The target is an SRPBCC family protein from Arthrobacter.

Target sequence: MPWFRSKRNGPSGVPSLFTVRNSRVVPAEPHAVWNLIRPAEKARLLNSDIVQTFSAPAQPEVGGAIECFLAVVDGEEQFSAIVVLEEIENRLAVVRNWGSHDPLSRQEYHLAPSGEGTELTLISFFSHGPDAPVSLEKHQAGHHAWNEEYLTAVERYFTGV

Starting binder sequence: NRRRQRRLIEAILRRGMKLVRQAERKGVDPEEVEELKEEFEAIEDELDDEDFDFDAEEFEEMLDDVMDIFIELMKAFYRARR

A model of the two together, with the target as the first chain:
């Protein structure tokens, strides 16, 4: 369980690692879904708050690509970045993110054929300790909601609504 | 794997220093850019120490530190484009 030991915030509290999972079958085959969700610059197609992206290197590669986002929400600039830890084309992307108000220690995107469509599964890993400003349930609900919004955006892209 | 973790930090440092050089050429907030450059270099020096060895917790802290510096550099770039 190597992930859990890296999230200590001090001697009085030891955060634990939690997960949330969301899935949806979307009406597109895996390579079409993949081409929408990777590379992260495609995020502008799914989230209109994102005004700029950039990658280093310009063609992201596994194990070192940094993909950066600038979003403007209610006039406020939000900067974030991901590092791609693992990528298997049309099957799996694994990332870690920084700069968001509620960062994930790991986010996984799993693609599996499902009939004529794709089962897209998001698995989010986050730290939560006894000193957190919100309850675990509220923290989980926030991650569930974000994942559901993402899945809805992907679905809408392919259904045209 | 410690070797893969080290390579990740090194890749981020390399990319960060490339952006620092670009910021310097464009005259992006010179005082802030110099501070960020020095912070990247401090992490690079720590990583290059022959006696340096890190466990998973130290890797995660260094990764967080280097990414925080990277994000501050991105903010400086964005402000300067205006």
């Amino acid at each position: 369980m190597p992930w859990f030991r890296s999230k200590r915030n001090g001697p009085s509290g030891v955060p634990s690692l939690f997960t949330v999972r969301n899935s949806r079958v979307v009406p597109a085959e895996p390579h079409a879904v993949w081409n929408l969700i990777r590379p992260a610059e495609k995020a502008r197609l799914l989230n209109s708050d994102i005004v700029q992206t950039f990658s280093a290197p310009a063609q992201p590669e596994v194990g070192g690509a940094i993909e950066c986002f600038l979003a403007v929400v209610d006039g406020e600039e939000q900067f974030s970045a991901i590092v791609v830890l693992e990528e298997i084309e049309n099957r799996l992307a694994v990332v870690r993110n920084w700069g968001s108000h509620d960062p994930l220690s790991r986010q996984e995107y799993h693609l599996a054929p499902s009939g004529e469509g794709t089962e897209l599964t998001l698995i989010s890993f986050f730290s939560h300790g006894p000193d957190a400003p919100v309850s675990l349930e509220k923290h989980q609900a926030g991650h569930h909601a974000w994942n559901e919004e993402y899945l809805t955006a992907v679905e809408r892209y392919f259904t045209g609504v | 794997n410690r070797r893969r973790q080290r390579r990740l930090i090194e890749a981020i440092l390399r990319r960060g220093m490339k952006l620092v050089r670009q910021a310097e050429r464009k005259g992006v907030d010179p005082e802030e850019v110099e501070e960020l450059k020095e912070e990247f270099e401090a992490i690079e020096d720590e990583l290059d120490d022959e006696d340096f060895d890190f466990d998973a917790e130290e890797f995660e802290e260094m990764l967080d530190d280097v990414m925080d510096i990277f994000i501050e550099l991105m903010k400086a770039f964005y402000r300067a484009r205006r």

The structures and binding effects described here, however plausible, are computed predictions and have not been measured.

## Mutant 1: positions 63, 67 and 70

Binder Leu63 and Met67 rest on target Trp98, Met67 also meets target Val83, and binder Phe70 lies against target Ile66. What happens with Leu63→Phe, Met67→Lys and Phe70→His?

Prediction: Computed affinity is much lower, and the starting sequence remains the working design. No reliable bound structure emerges. Charged or polar groups probably suit this nonpolar patch poorly, though no single swap can be blamed.

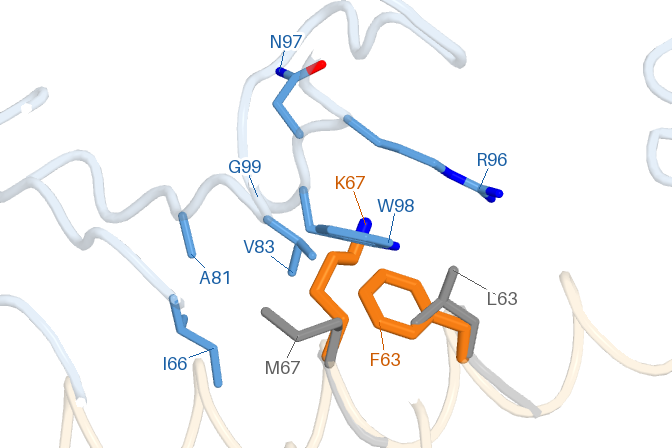
Met67→Lys and Leu63→Phe overlaid on the earlier pose near target Val83 and Trp98, with old side chains gray, new ones orange and target residues blue. Here and below, any dashes link polar atoms that lie close in one sampled model; the description keeps to bonds found in a majority of the models.

## Mutant 2: positions 8, 56 and 71

How does the binder respond to Leu8→Val, Ala56→Leu and Ile71→Leu? Its Leu8 touches target Val83, its Ala56 has no steady partner, and its Ile71 sits against target Ala81 and Trp98.

Prediction: The combination is computed to be unfavorable and is dropped. The binder's placement becomes uncertain. All three positions stay nonpolar, which suggests that size and branching matter too.

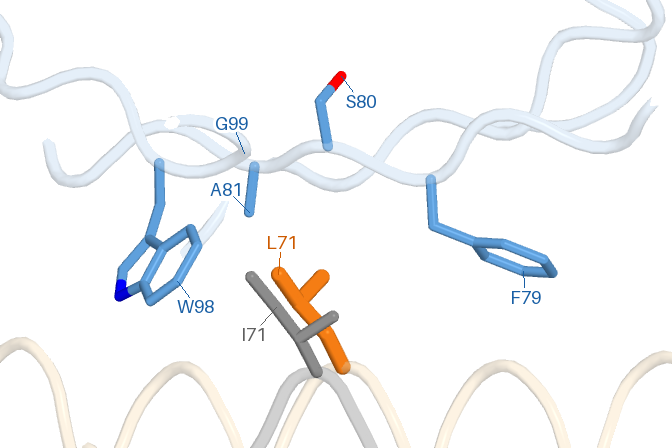
Ile71→Leu beside target Phe79, Ala81 and Trp98.

## Mutant 3: position 78

Binder Tyr78, in the third helix, lies across target Leu70, Glu77 and Phe79. What does Tyr78→Val do?

Prediction: Expected affinity is about the same, and Tyr78 stays. Valine touches only target Phe79. The binder shifts, and among other changes its Arg15 loses hydrogen bonds to the target backbone. The contacts do not explain why this costs so little.

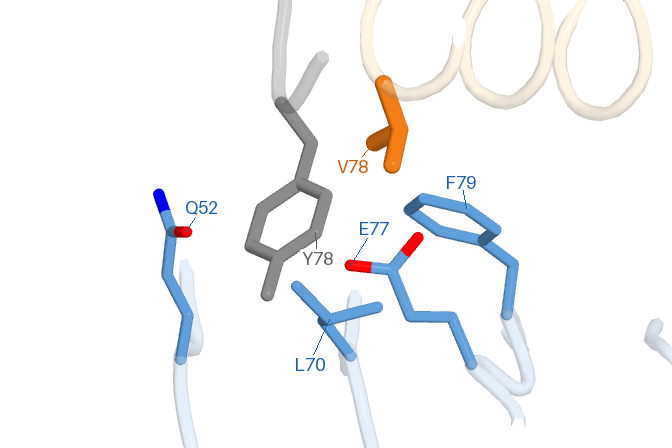
Tyr78→Val among target Gln52, Leu70, Glu77 and Phe79.

## Mutant 4: positions 12, 63 and 81

Binder Ile12 meets target Ile66, binder Leu63 meets target Trp98, and binder Arg81 hydrogen-bonds to target Gln52. How do Ile12→Met, Leu63→Ala and Arg81→Tyr fare?

Prediction: They are computed to be strongly unfavorable, so none is kept. There is no dependable pose to inspect. Alanine may leave target Trp98 less covered, but either other swap could contribute.

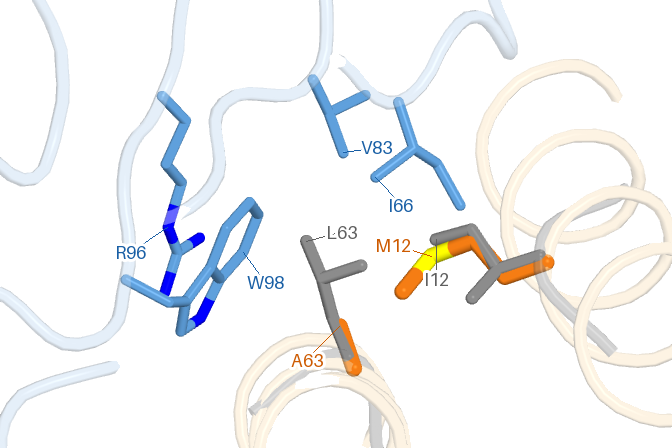
Ile12→Met and Leu63→Ala overlaid on the earlier pose near target Ile66 and Trp98.

## Mutant 5: positions 19, 67 and 82

What follows from Leu19→Tyr, Met67→Phe and Arg82→Asp? Binder Leu19 has no lasting target contact, binder Met67 spans target Val83 and Trp98, and binder Arg82 forms a salt bridge with target Glu77.

Prediction: Modelled affinity is far lower, and the working design stands. The binding arrangement is unresolved. Aspartate could repel target Glu77, and a rigid ring may not fit where flexible methionine does.

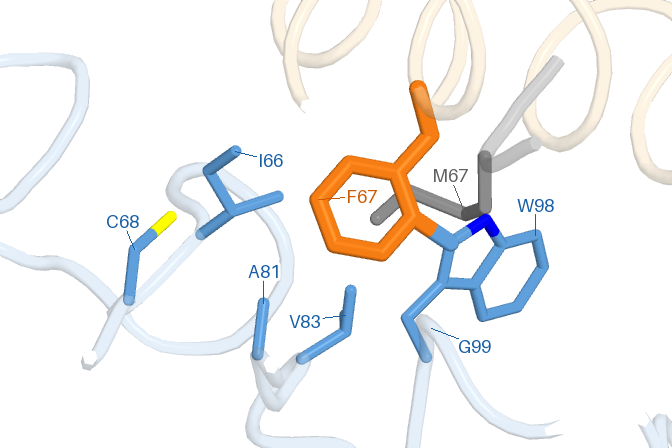
Met67→Phe near target Ile66, Val83 and Trp98.

## Mutant 6: positions 60, 67 and 71

Binder Glu60 pairs with the positive charge of target Arg96, while binder Met67 and Ile71 both touch target Trp98. What is the effect of Glu60→Gln, Met67→Gln and Ile71→Leu?

Prediction: This set is computed to be unfavorable and is left behind. With no trustworthy pose, the cause is uncertain. Losing a salt bridge and putting an amide on a nonpolar surface are both candidates, as is the altered branching at position 71.

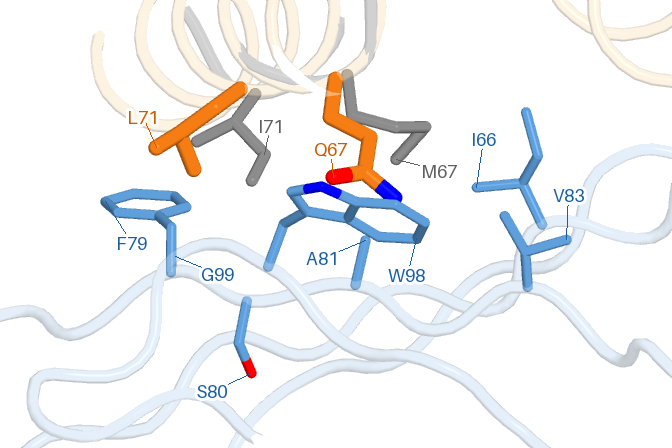
Met67→Gln and Ile71→Leu overlaid on the earlier pose near target Ala81, Val83 and Trp98.

## Mutant 7: positions 11, 69 and 74

Binder Ala11 grazes target Gly64, binder Ile69 has no steady partner, and binder Met74 rests on target Phe54 and Cys68. What happens with Ala11→Lys, Ile69→Asn and Met74→Arg?

Prediction: Computed affinity is much higher, and all three swaps enter the working design. Lys11 hydrogen-bonds to the backbone of target Gly63. Arg74 keeps methionine's partners and adds a hydrogen bond to target Gln52, while Asn69 stays off the interface. Binder Phe70 gains target Phe54, though binder Arg15 loses its backbone bond to target Ala56. Long side chains with polar tips may help by reaching new partners, but the credit cannot be divided.

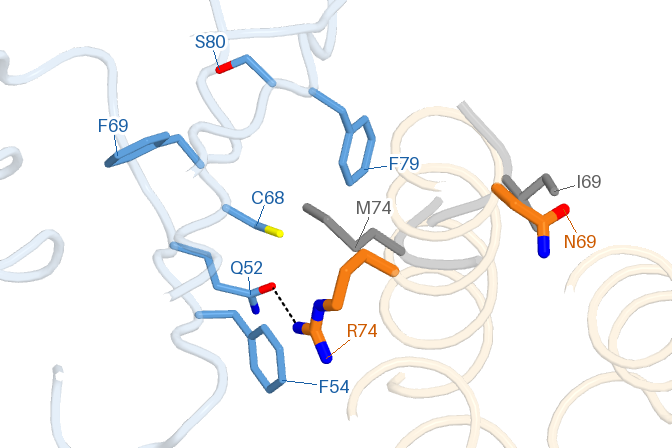
Met74→Arg and Ile69→Asn with target Gln52, Phe54 and Cys68.

## Mutant 8: position 75

Binder Lys75 lies along target Phe79. How does Lys75→Tyr compare?

Prediction: The swap is computed to be very unfavorable, so lysine stays. Tyrosine still touches target Phe79 and adds a hydrogen bond to target Glu77, but the binder shifts and its Tyr78 loses both residues. The bulky ring probably disturbs the surrounding fit by more than the new bond repays.

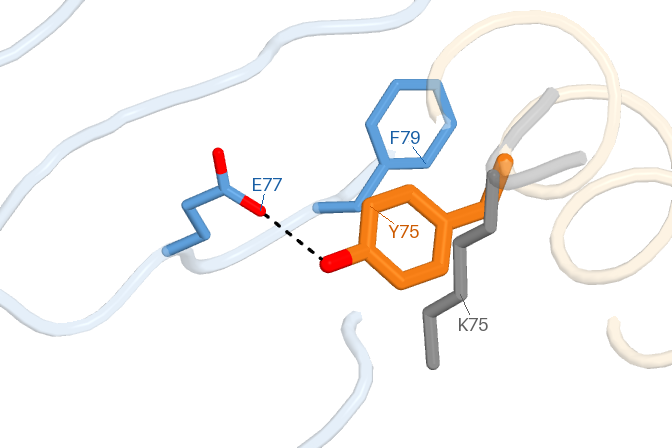
Lys75→Tyr beside target Glu77 and Phe79.

## Mutant 9: position 61

In the working design, binder Glu61 forms a salt bridge with target Lys7. What does Glu61→Ala do?

Prediction: Modelled affinity is essentially unchanged, and glutamate is retained. Alanine makes no steady target contact. The bridge seems to add little, as is common when water competes for the charges.

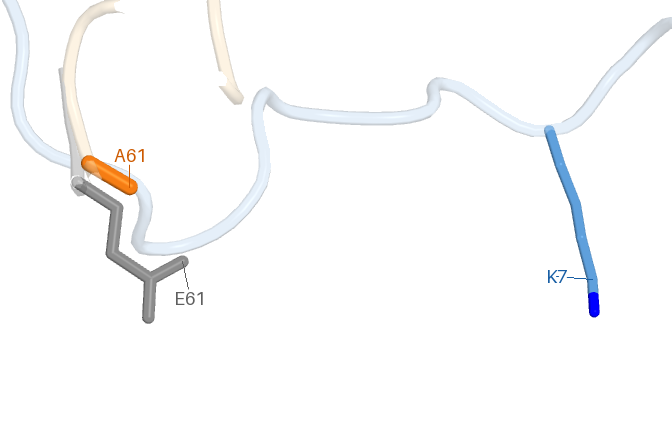
Glu61→Ala beside target Lys7.

## Mutant 10: positions 57, 67 and 71

How do Glu57→Asn, Met67→Phe and Ile71→Phe fare? Binder Glu57 brushes target Lys7, binder Met67 contacts target Ile66, Val83 and Trp98, and binder Ile71 contacts target Ser80, Ala81 and Trp98.

Prediction: With far lower computed affinity, this mutant is set aside. It cannot be placed reliably on the target. Two rings one helical turn apart may overcrowd the space around target Trp98.

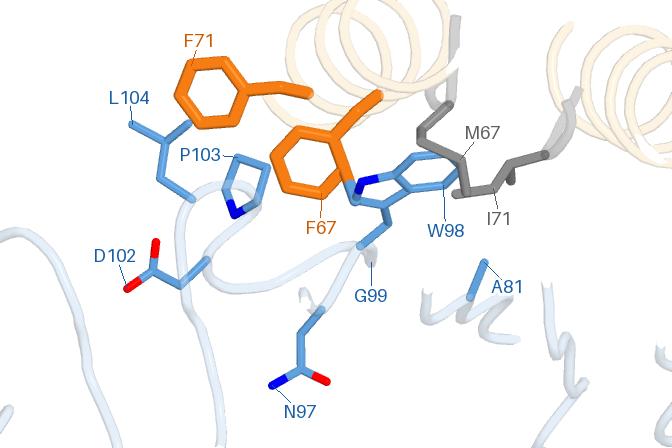
Met67→Phe and Ile71→Phe near target Ala81, Trp98 and Gly99.

## Mutant 11: position 71

Ile71→Val removes one carbon from the binder side chain that touches target Ser80, Ala81 and Trp98. What is the result?

Prediction: The swap is computed to be unfavorable, and isoleucine remains. Valine only skims target Ala81, so isoleucine's extra reach appears to be needed to fill this site.

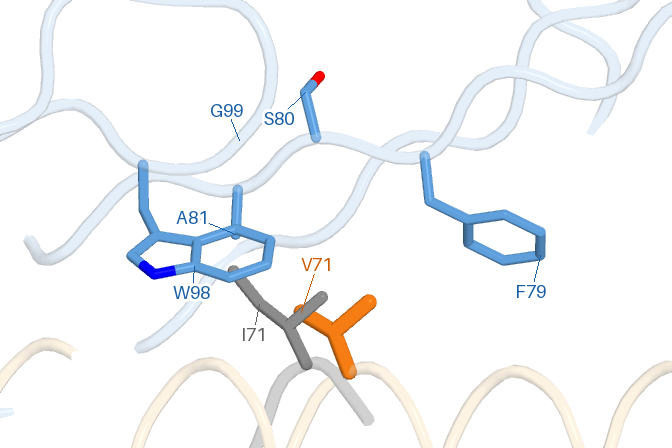
Ile71→Val near target Ser80, Ala81 and Trp98.

## Mutant 12: positions 54, 63 and 74

The binder's own Phe54 sits in a loop without steady target contact. Its Leu63 touches target Arg96 and Trp98, and its Arg74 engages target Gln52, Phe54 and Cys68. What follows from Phe54→Leu, Leu63→Met and Arg74→Phe?

Prediction: The trio is computed to be favorable and joins the working design. Phe74 gives up arginine's hydrogen bond but nestles among target Gln52, Phe54, Cys68, Phe69, Leu70 and Phe79. Met63 keeps target Trp98, and Leu54 stays clear of the target. Elsewhere, binder Tyr78 gains target Gln52, while the losses include binder Asp64's salt bridge to target Arg96. An aromatic ring filling a largely hydrophobic pocket is the likeliest explanation, although that swap is not tested alone.

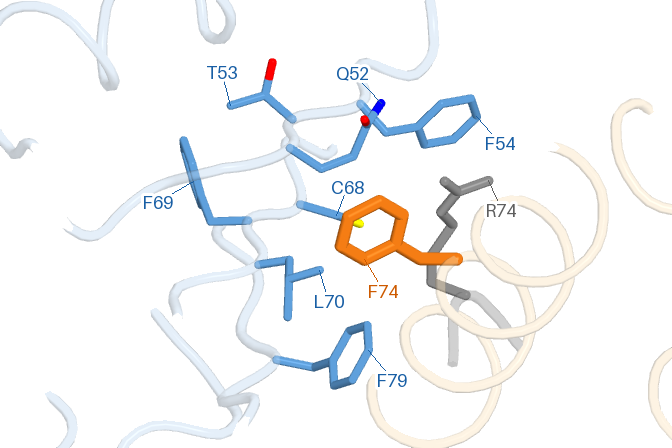
Arg74→Phe among target Gln52, Phe54, Cys68, Leu70 and Phe79.

## Mutant 13: positions 68, 71 and 74

What happens with Asp68→Glu, Ile71→Leu and Phe74→Leu? Binder Asp68 has no steady partner, binder Ile71 meets target Ser80, Ala81 and Trp98, and binder Phe74 fills the pocket just described.

Prediction: Expected affinity is much lower, and the swaps are discarded. Leu74 reaches only target Phe54 and Cys68, Leu71 trades target Ala81 for Phe79, and Glu68 touches target Met1. A partly emptied pocket is a plausible cause, perhaps compounded by the changed shape at position 71.

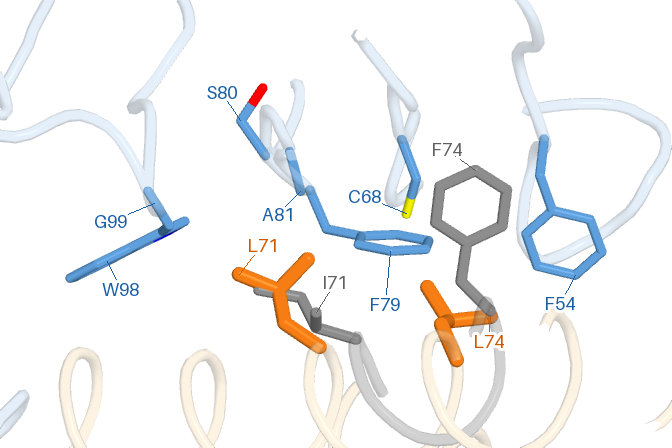
Phe74→Leu and Ile71→Leu with target Phe54, Cys68, Phe79 and Trp98.

## Mutant 14: position 8

Binder Leu8, in the first helix, now makes only glancing contact with target Gly64, Val83 and Leu85. How does Leu8→Glu compare?

Prediction: It is computed to be strongly unfavorable, so leucine stays. Glutamate finds no steady partner, and binder Lys11 loses its hydrogen bond to target Gly63. A charge beside this nonpolar patch is probably costly, even where contact is light.

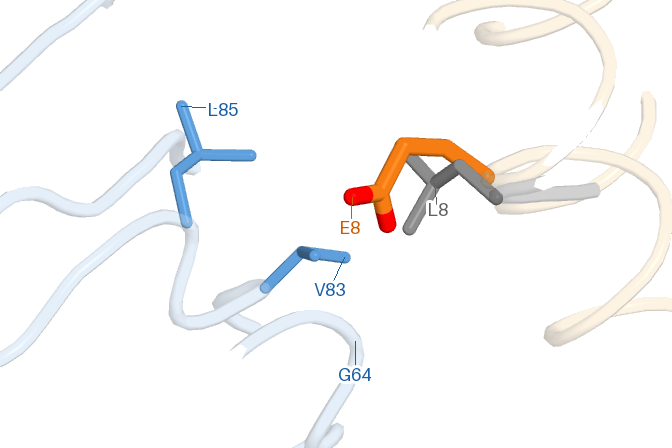
Leu8→Glu near target Gly64, Val83 and Leu85.

## Mutant 15: positions 12, 60 and 64

Binder Ile12 touches target Ile66, and binder Glu60 pairs with target Arg96. Binder Asp64 has a salt bridge to target Arg8 and a hydrogen bond to target Trp98. What do Ile12→Val, Glu60→Asp and Asp64→Glu do?

Prediction: Although each swap is conservative, modelled affinity is far lower, and none is kept. Val12 and Asp60 hold the same partners. Glu64 lies against target Lys7 and Trp98 without either polar bond, and among other rearrangements binder Ile71 loses target Trp98. The longer acid may spoil the local geometry, though its effect is not isolated.

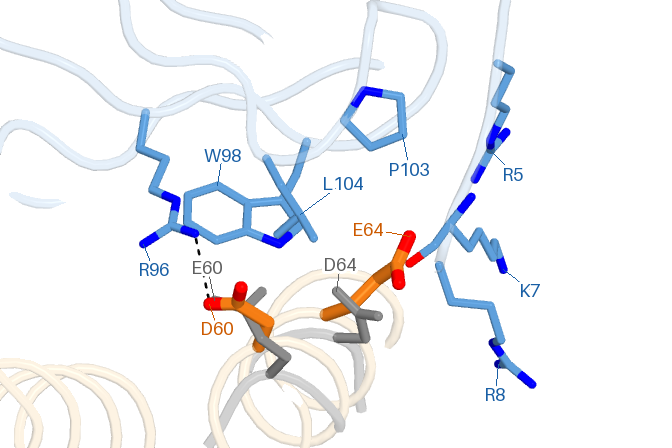
Asp64→Glu and Glu60→Asp near target Lys7, Arg8, Arg96 and Trp98.

## Mutant 16: position 15

Binder Arg15 lies against target Pro57, Gly64 and Ile66, hydrogen-bonds to that glycine's backbone and forms a salt bridge with target Glu61. What is the effect of Arg15→His?

Prediction: Computed affinity is higher, and His15 enters the working design. Its ring sits against target Ala56, Pro57 and Ile66, and binder Phe77 gains target Phe54. Arginine's polar bonds disappear, as does the bond from binder Lys11 to target Gly63. A compact ring's fit may be worth more here than bonds made by long, flexible side chains.

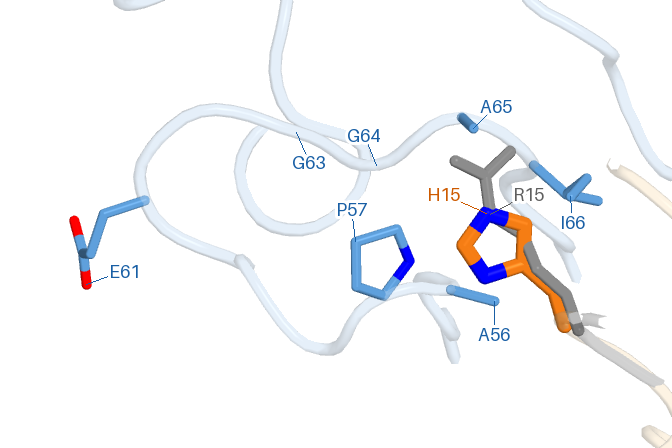
Arg15→His beside target Ala56, Pro57, Glu61 and Ile66.

## What the predictions favor

Mutant 16 is the best design overall, with a confidently modelled interface and much higher predicted affinity than the start. It carries Ala11→Lys, Arg15→His, Phe54→Leu, Leu63→Met, Ile69→Asn and Met74→Phe.

Final binder sequence: NRRRQRRLIEKILRHGMKLVRQAERKGVDPEEVEELKEEFEAIEDELDDEDFDLDAEEFEEMMDDVMDNFIELFKAFYRARR

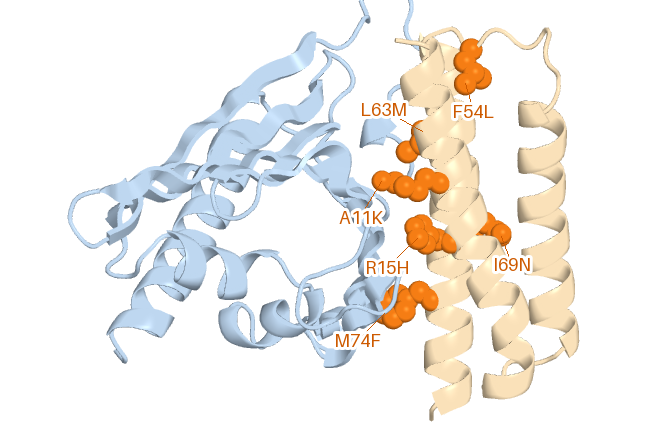
The final complex, with the target pale blue, the binder pale orange and side chains that differ from the start shown as orange spheres.

The predictions favor a closely fitted nonpolar face on the binder's third helix, laid across the target's strands. Binder Met63, Met67 and Ile71 gather around target Trp98, while an aromatic ring at binder position 74 fills the pocket lined by target Phe54, Cys68 and Phe79. On the first helix, they favor nonpolar Leu8 and Ile12 and a compact His15, which together cover target Leu85, Val83, Ile66 and Pro57.

Around this core, the best design keeps binder Glu60 paired with target Arg96, binder Asp64 bonded to target Arg5 and Trp98, and binder Arg82 paired with target Glu77, though none is tested alone. Binder positions 61 and 78 appear to tolerate smaller side chains.

Single swaps argue against an acid at binder position 8, a shorter side chain at 71 and tyrosine at 75. Combined swaps suggest, less directly, avoiding rings or polar groups at 67, leucine at 71 or 74, and a longer acid at 64.